Shaping a minibinder against a bacterial O-acetyl-ADP-ribose deacetylase

The binder covers a patch of bacterial O-acetyl-ADP-ribose deacetylase where charged side chains on helices lie beside loops offering exposed backbone and a few hydrophobic groups. It is a 64-residue minibinder that meets this surface with its first two helices.

Target sequence: MGSREKIEIVKGDITEMEVDAIVNAANTSLFLGSGVAGAIRKKGGDVIQAECDKLGPVPLGEAVVTGAGNLKAKYVIHAAGMHLGGSVSEDSLRKATKNSLLRAEEKGVKTIAFPAIGTGIGGFPVERCAEVMIDTVLEHLDGESSIEKVYFVLFDDAAFSVFKRYLDQKK

Starting binder: PPFPEIYEILQELMERYVAKGKEGLRELVEILKRRVEVYKDDEENKELIEEIKKHIEDFEKQLQ

Here is the predicted structure of the unmutated complex.
Amino acid sequence: MGSREKIEIVKGDITEMEVDAIVNAANTSLFLGSGVAGAIRKKGGDVIQAECDKLGPVPLGEAVVTGAGNLKAKYVIHAAGMHLGGSVSEDSLRKATKNSLLRAEEKGVKTIAFPAIGTGIGGFPVERCAEVMIDTVLEHLDGESSIEKVYFVLFDDAAFSVFKRYLDQKK
Amino acid sequence: PPFPEIYEILQELMERYVAKGKEGLRELVEILKRRVEVYKDDEENKELIEEIKKHIEDFEKQLQ
Repeated sequence: MGSREKIEIVKGDITEMEVDAIVNAANTSLFLGSGVAGAIRKKGGDVIQAECDKLGPVPLGEAVVTGAGNLKAKYVIHAAGMHLGGSVSEDSLRKATKNSLLRAEEKGVKTIAFPAIGTGIGGFPVERCAEVMIDTVLEHLDGESSIEKVYFVLFDDAAFSVFKRYLDQKK
Repeated sequence: PPFPEIYEILQELMERYVAKGKEGLRELVEILKRRVEVYKDDEENKELIEEIKKHIEDFEKQLQ
């Protein structure tokens, strides 16, 4: 199966995904306040925040793993692409995406789900987010990887269409 | 500036851990000490770090 064929764009709620790991759009403080992070805390439970309290803060662009509490996933991978109250850059988004994949490999994760990191409160352009994240995932999958399936789970139609269109342009 | 978001994190940490009694307070002290160490050379957060150190001292007295 080619790298592109391992990627699927899904419209839905990432917290409902039954996968080995879901990725949180985290900040470097590892405080789960709003957006995807808030939903993870609400549905997964405060135990996820309690693990984060002991792991944080982390350097910009890093990713760290916690359990998933009451979520269907096995792990949450917290991709710290921004400071609290800040926004991602292309560089921090690329690093956070790559580091999330590396943490997934270390845990033997076969299936992983990503949100659109940085497009919520941070306001990072969805089109550029899709380009950076999908390209990073493709590059990783083209190398040695045990990951079998990567989902991009988008909450709204606009983001879904952008990610789907960009992926369709890839061979 | 450093400051409304980080202060809100500290308030939320204190609320969650203080509510757990002495065991929670012990955990909070360790979490706060980690924050002090991580930010020790951060000039923008210097006053906040000193405030956190004062909280650590007060909490450690309560644990004696």

All structures and outcomes here are computed, with no measured affinities behind them. Each step makes swaps in the template, the best design so far, and is compared with it. Swaps are always in the binder.

Would I6→Y with E27→D make the binder better?

Prediction: Probably, yes, and this becomes the template. On helix 1, I6 only grazes target L84, whereas the larger tyrosine rests against it. On helix 2, the shorter D27 gives up a salt bridge to target K54. Better hydrophobic packing may outweigh that loss, though neither swap is tested alone.

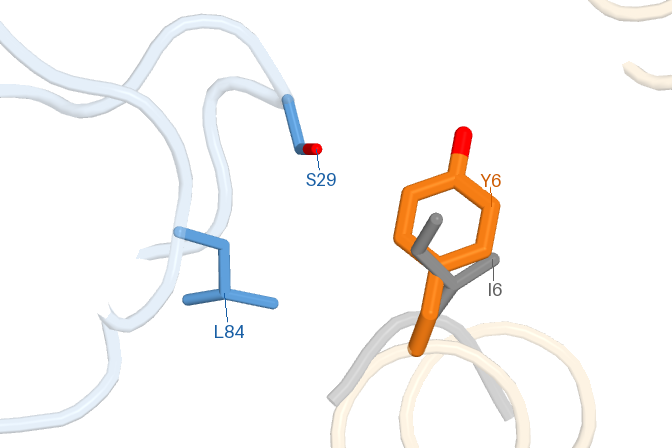
I6→Y near target S29 and L84, with the old side chain gray, the new one orange and target residues blue. Only one of the repeated predictions is pictured each time, with dashes for its possible hydrogen bonds; the text follows the consensus of the predictions, so the two can differ.

Does predicted binding rise after E5→L and I9→V?

Prediction: No, it stays about flat, and the template is kept. Position 5 loses its faint contact with target L84 and G85, and the smaller V9 only brushes target F31 and L84. Binder R34 stops packing against target G56, but binder F3 settles onto target P57, V58 and P59, perhaps compensating.

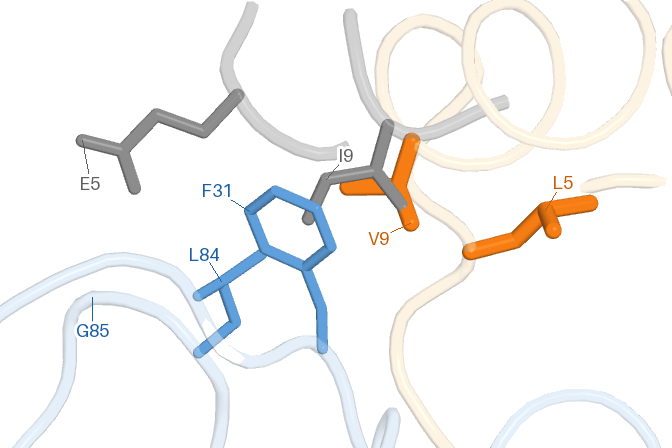
I9→V and E5→L beside target F31, L84 and G85.

Briefly, what do Y6→F, R16→E and D27→K do to modelled binding?

Prediction: They impair it greatly, leaving no reliable placement on the target. In the template, R16 on helix 1 forms a salt bridge with target D53, despite lying near the positive target R41. Glutamate would face D53 with a like charge, a plausible cause among the three changes.

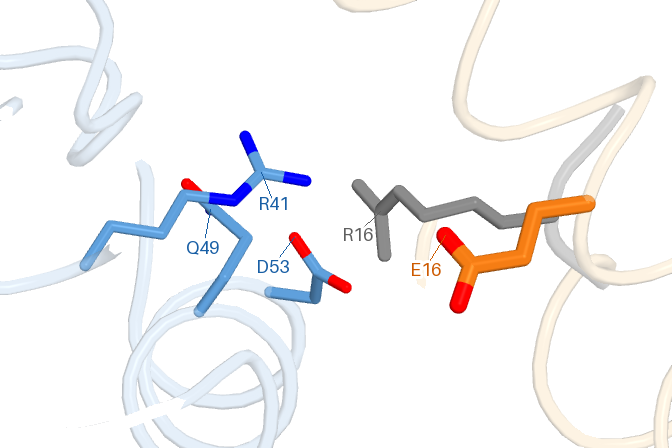
R16→E overlaid on the template's pose, with target R41, Q49 and D53.

Would L13→R with R35→T improve the binder?

Prediction: Probably not; it looks far worse, and its docking is uncertain. Binder L13 lies against target D53, while R35 on helix 2 hydrogen-bonds to the backbone of target D53 and G56 and leans on P57. Threonine is probably too short to do the same, and arginine may crowd position 13.

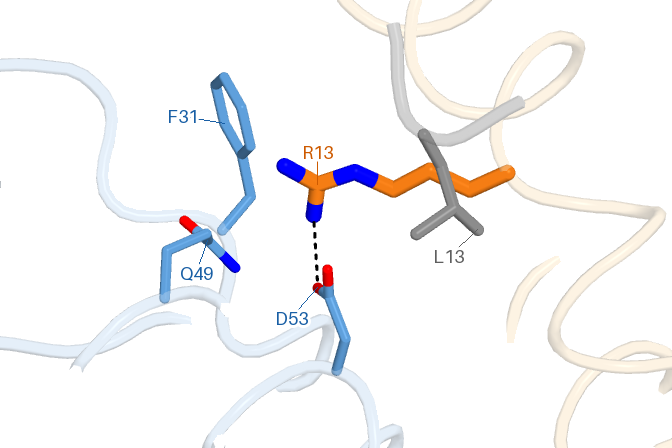
L13→R with target F31, Q49 and D53.

Is binding expected to rise after E12→K, R16→K and Y39→F?

Prediction: No, it falls sharply, with no convincing complex. Binder E12 pairs with target R41, so lysine there would turn attraction into repulsion. The milder swaps could also disturb binder R16's bridge to target D53 and binder Y39's contact with target P57.

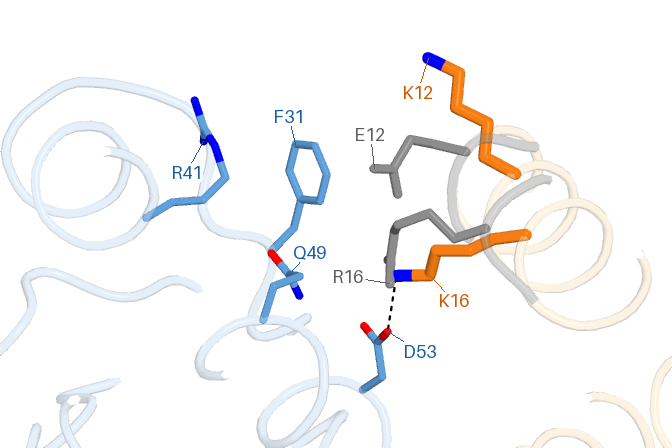
R16→K and E12→K with target F31, R41, Q49 and D53.

How do P2→H, R16→S and R35→F affect predicted binding?

Prediction: They impair it severely, and the binder's position is unresolved. Its P2 has no lasting target contact, so the lost arginines are likelier causes. Serine cannot form the salt bridge to target D53, and a phenyl ring cannot donate hydrogen bonds to the target backbone.

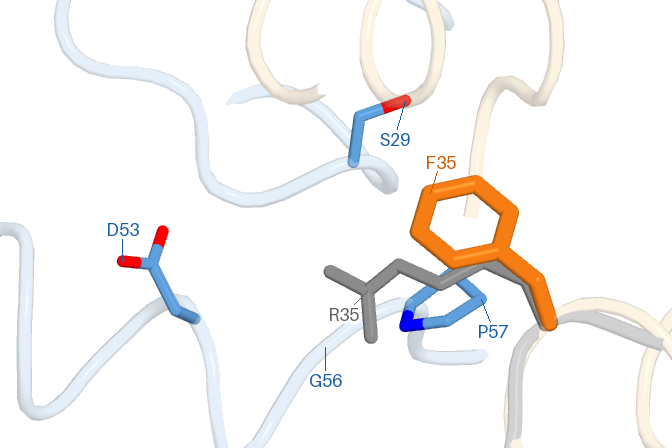
R35→F superimposed on the template's pose, with target S29, D53, G56 and P57.

Would D27→E with R35→W make a better binder?

Prediction: Probably not; it looks much worse. Position 27 still only grazes target K54. Tryptophan lies against target S29 and P57 but loses arginine's hydrogen bonds to the D53 and G56 backbone. Binder Y6, V38 and Y39 gain contacts with target L84, V58 and T28 respectively, which apparently cannot make up for the arginine.

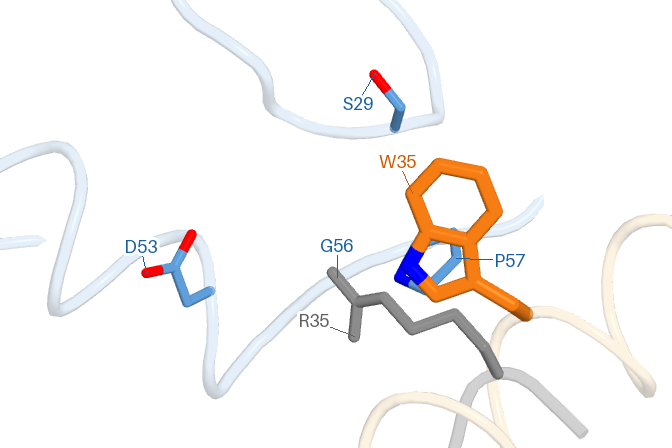
R35→W beside target S29, D53, G56 and P57.

Does computed binding rise after D27→R, R35→S and V38→E?

Prediction: No, it drops steeply, and no dependable arrangement emerges. Arginine brings positive charge near target K54, serine lacks R35's reach to the target backbone, and glutamate puts a charge where valine meets target P57. Any of these could unsettle helix 2.

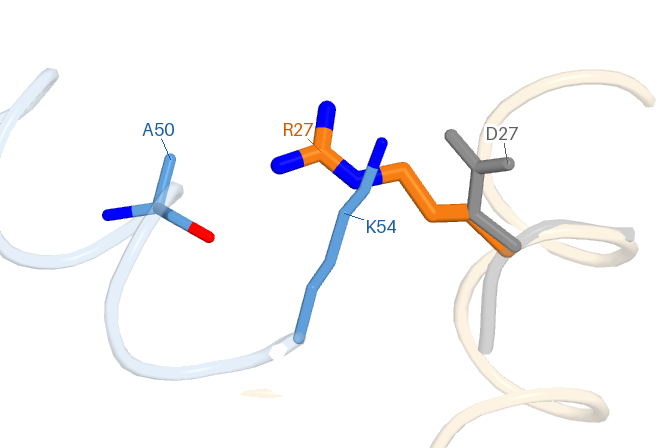
D27→R laid onto the template's pose, with target A50 and K54.

In short, what do D27→K and R35→K mean for predicted binding?

Prediction: They weaken it greatly, leaving the fit uncertain. Lysine keeps the charge at position 35 but lacks arginine's flat, branched group of hydrogen-bond donors. Charge alone may therefore be insufficient, although repulsion between binder K27 and target K54 could also contribute.

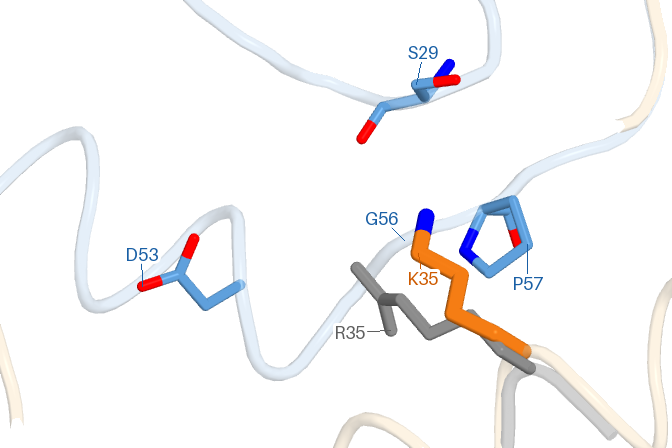
R35→K overlaid on the template's pose, with target S29, D53, G56 and P57.

Would P1→Q with R35→L help the binder?

Prediction: Probably not; it looks far worse and cannot be placed with confidence. Binder P1 makes no stable target contact, which points toward position 35. Leucine might cover target P57, but its side chain offers the nearby backbone no hydrogen bonds.

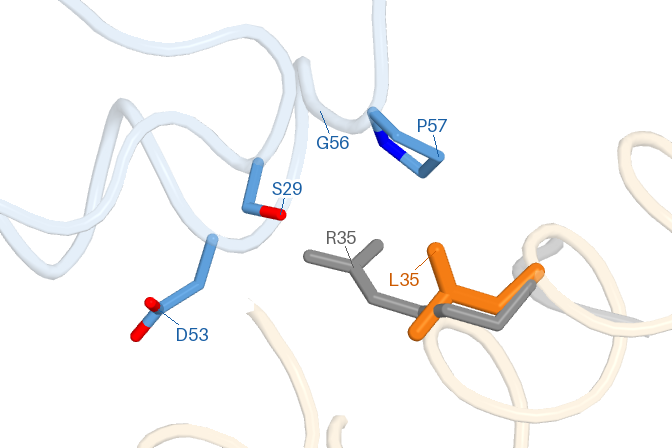
R35→L set onto the template's pose, with target S29, D53, G56 and P57.

Does modelled binding increase after R16→H, R34→L and R35→M?

Prediction: No, it falls a long way, without a trustworthy docked structure. In the template, R34 on helix 2 hydrogen-bonds to the backbone of target L55, G56 and P57. Leucine and methionine remove both arginine donors from this stretch, and the mostly neutral histidine is probably a poor partner for target D53.

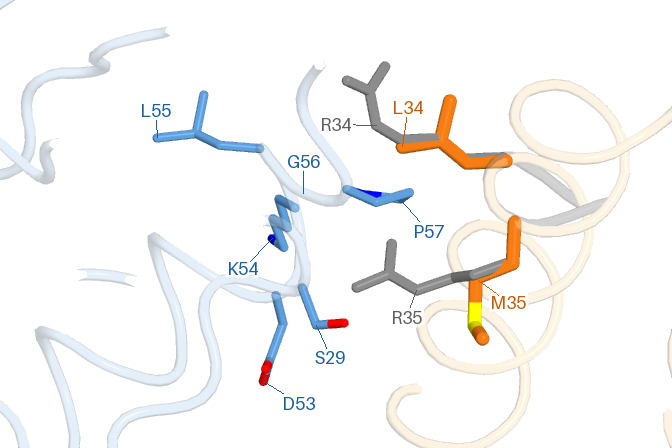
R34→L and R35→M overlaid on the template's pose, with target S29, D53, K54, L55, G56 and P57.

What is the expected effect of P2→M, E5→Y and R34→I on binding?

Prediction: They impair it heavily, and the binding geometry is unclear. Binder P2 has no regular partner and E5 only skims target L84 and G85. The likeliest cost is losing R34's hydrogen bonds to the target backbone, even with binder R35 still present.

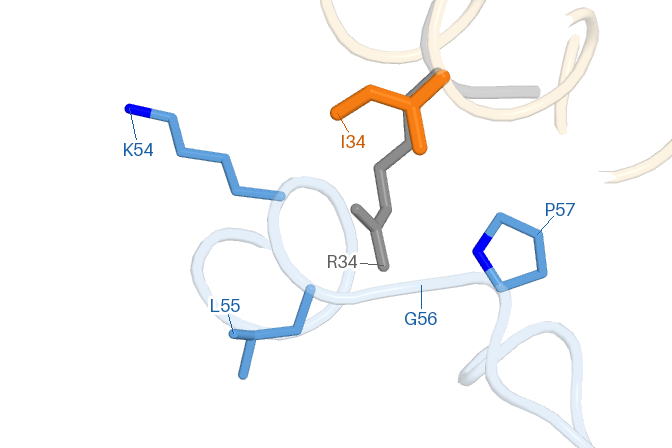
R34→I laid onto the template's pose, with target K54, L55, G56 and P57.

Would L13→I, I31→R and R35→K make the binder better?

Prediction: Probably not; it looks much worse, with no settled position. Binder L13 and I31 both press against target D53, and I31 also meets K54. Arginine would put like charge beside that lysine, while the other swaps may disturb the packing and backbone bonds around D53.

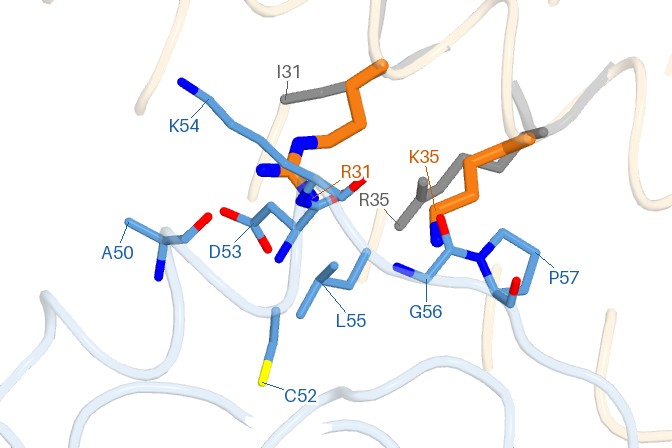
R35→K and I31→R superimposed on the template's pose, with target A50, C52, D53, K54, L55, G56 and P57.

Does predicted binding rise after E12→D, D41→N and N45→K?

Prediction: Yes, it rises greatly, and all three swaps enter the template. The shorter D12 keeps the salt bridge to target R41 and now nestles against target F31, as does binder E8. Binder loop positions 41 and 45 have no steady target contact before or after, though their swaps make the binder less negative. A closer fit around F31 may help, but the contacts explain the gain only partly: binder R34 loses its packing against target G56 and its bond to P57, and binder R35 loses its bond to target D53.

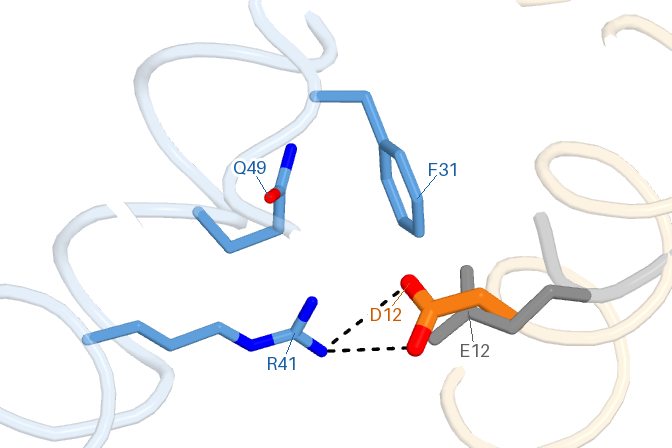
E12→D with target F31, R41 and Q49.

Briefly, how do E5→Q, I31→M and R34→Q change computed binding?

Prediction: They impair it badly, and the complex becomes doubtful. The template's E5 rests on target L84, its I31 on target D53, and its R34 bonds to the backbone of target L55 and G56. Glutamine can donate hydrogen bonds but is shorter than arginine and uncharged, which may account for part of the drop.

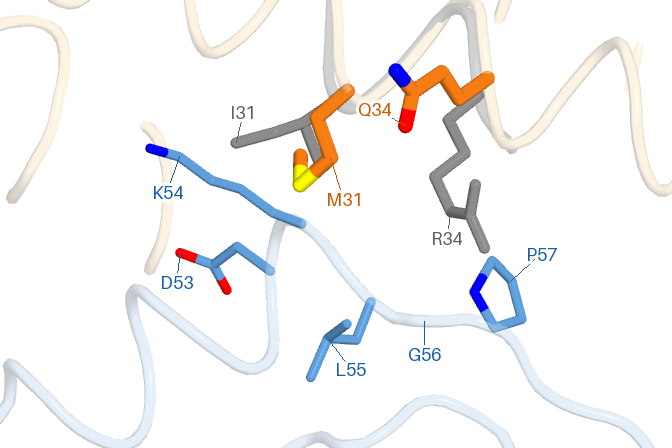
R34→Q and I31→M overlaid on the template's pose, with target D53, K54, L55, G56 and P57.

Would E8→W, I9→L and R35→N improve the binder?

Prediction: Probably not; it looks far worse. Despite its size, W8 has less contact with target F31 than glutamate does. L9 keeps F31 but loses target L84, and N35 scarcely reaches target P57. Binder R34 also trades a backbone bond from target L55 to D53. Packing seems to loosen along both helices, although binder E5 gains target G85.

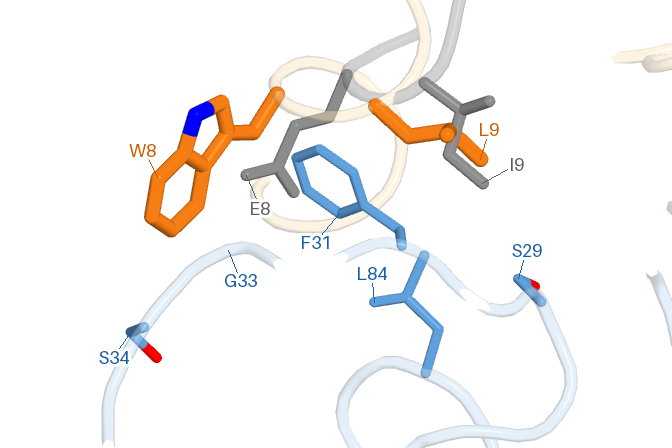
I9→L and E8→W with target S29, F31, G33, S34 and L84.

Is binding expected to rise after P2→A, I9→V and E51→Y?

Prediction: Yes, it rises, and this becomes the template. V9 keeps target F31 but releases L84, while binder positions 2 and 51 remain without steady target contacts. Binder Y6 now packs against target L84, E5 against target G85, and D27 forms a salt bridge with target K54, though binder E8 leaves F31. These shifts may explain the gain, but I9→V also appears in an earlier neutral step and cannot take the credit alone.

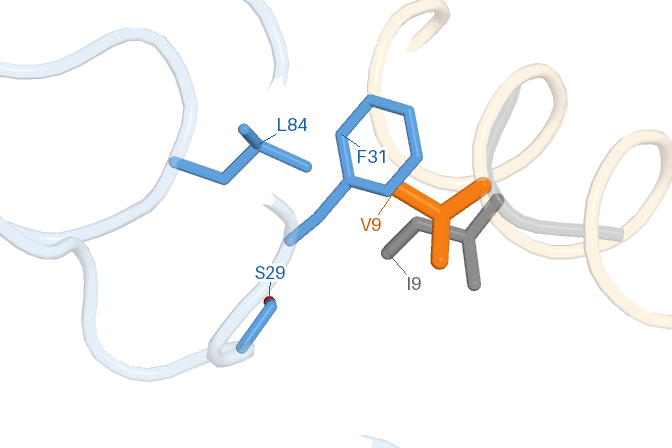
I9→V beside target S29, F31 and L84.

What do E5→W and V38→E do to modelled binding?

Prediction: They impair it greatly. W5 still meets target L84 and G85, and E38 still meets target P57, so their own contacts explain little. Binder R34, however, shifts from target L55 and G56 toward D53 and K54, and binder I31 loses K54. That rearrangement, or a charge against the nonpolar proline, may be the cost.

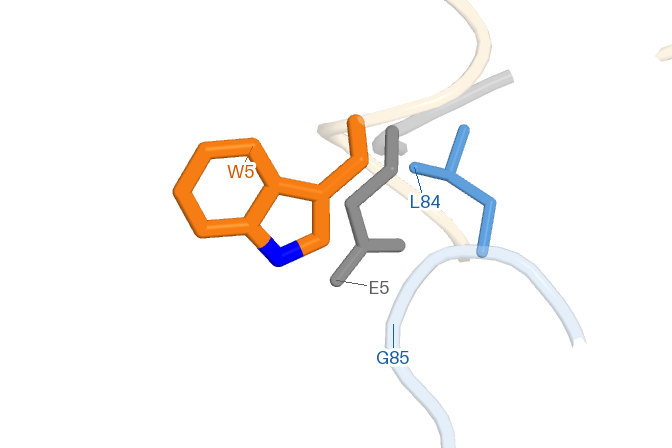
E5→W with target L84 and G85.

Would Y6→Q, Y17→F and R34→Y make a better binder?

Prediction: Probably not; it looks far worse, with no credible placement. Glutamine removes the ring resting on target L84, phenylalanine lacks the hydroxyl that can bond to target D53, and tyrosine is unlikely to reproduce R34's bonds along the target backbone. Their separate costs are unknown.

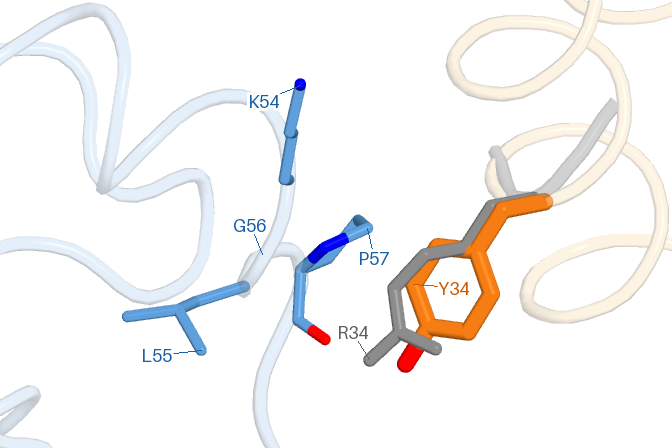
R34→Y laid onto the template's pose, with target K54, L55, G56 and P57.

The best design overall carries P2→A, I6→Y, I9→V, E12→D, E27→D, D41→N, N45→K and E51→Y. It is predicted to bind far better than the starting binder, with a confidently modelled interface.

Final binder: PAFPEYYEVLQDLMERYVAKGKEGLRDLVEILKRRVEVYKNDEEKKELIEYIKKHIEDFEKQLQ

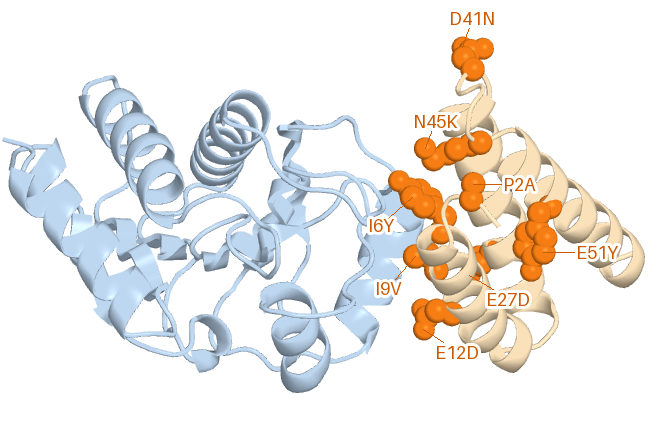
The whole final complex, with the target pale blue, the binder pale orange and side chains that differ from the start as orange spheres.

What, then, does this target want from a binder?

The predictions favor arginines at binder positions 34 and 35, donating hydrogen bonds to the target backbone between D53 and P57. Every variant replacing either fares far worse, although each also carries other swaps. Around target D53, they favor keeping binder R16 for a salt bridge, Y17 for a hydrogen bond, and L13 and I31 for packing. Acidic binder residues at 12 and 27, both aspartate in the best design, complement target R41 and K54.

On the hydrophobic spots, the favored design sets binder Y6 and E5 against target L84, a compact branched residue at 9 against target F31, and binder V38 and Y39 against target P57. Its A2, N41, K45 and Y51 accompany gains without a clear role at the interface.

The predictions weigh against combinations that reverse charges at binder positions 12, 16 or 27, put charges at the packing positions 13, 31 or 38, or trade the arginines' hydrogen bonds for hydrophobic bulk.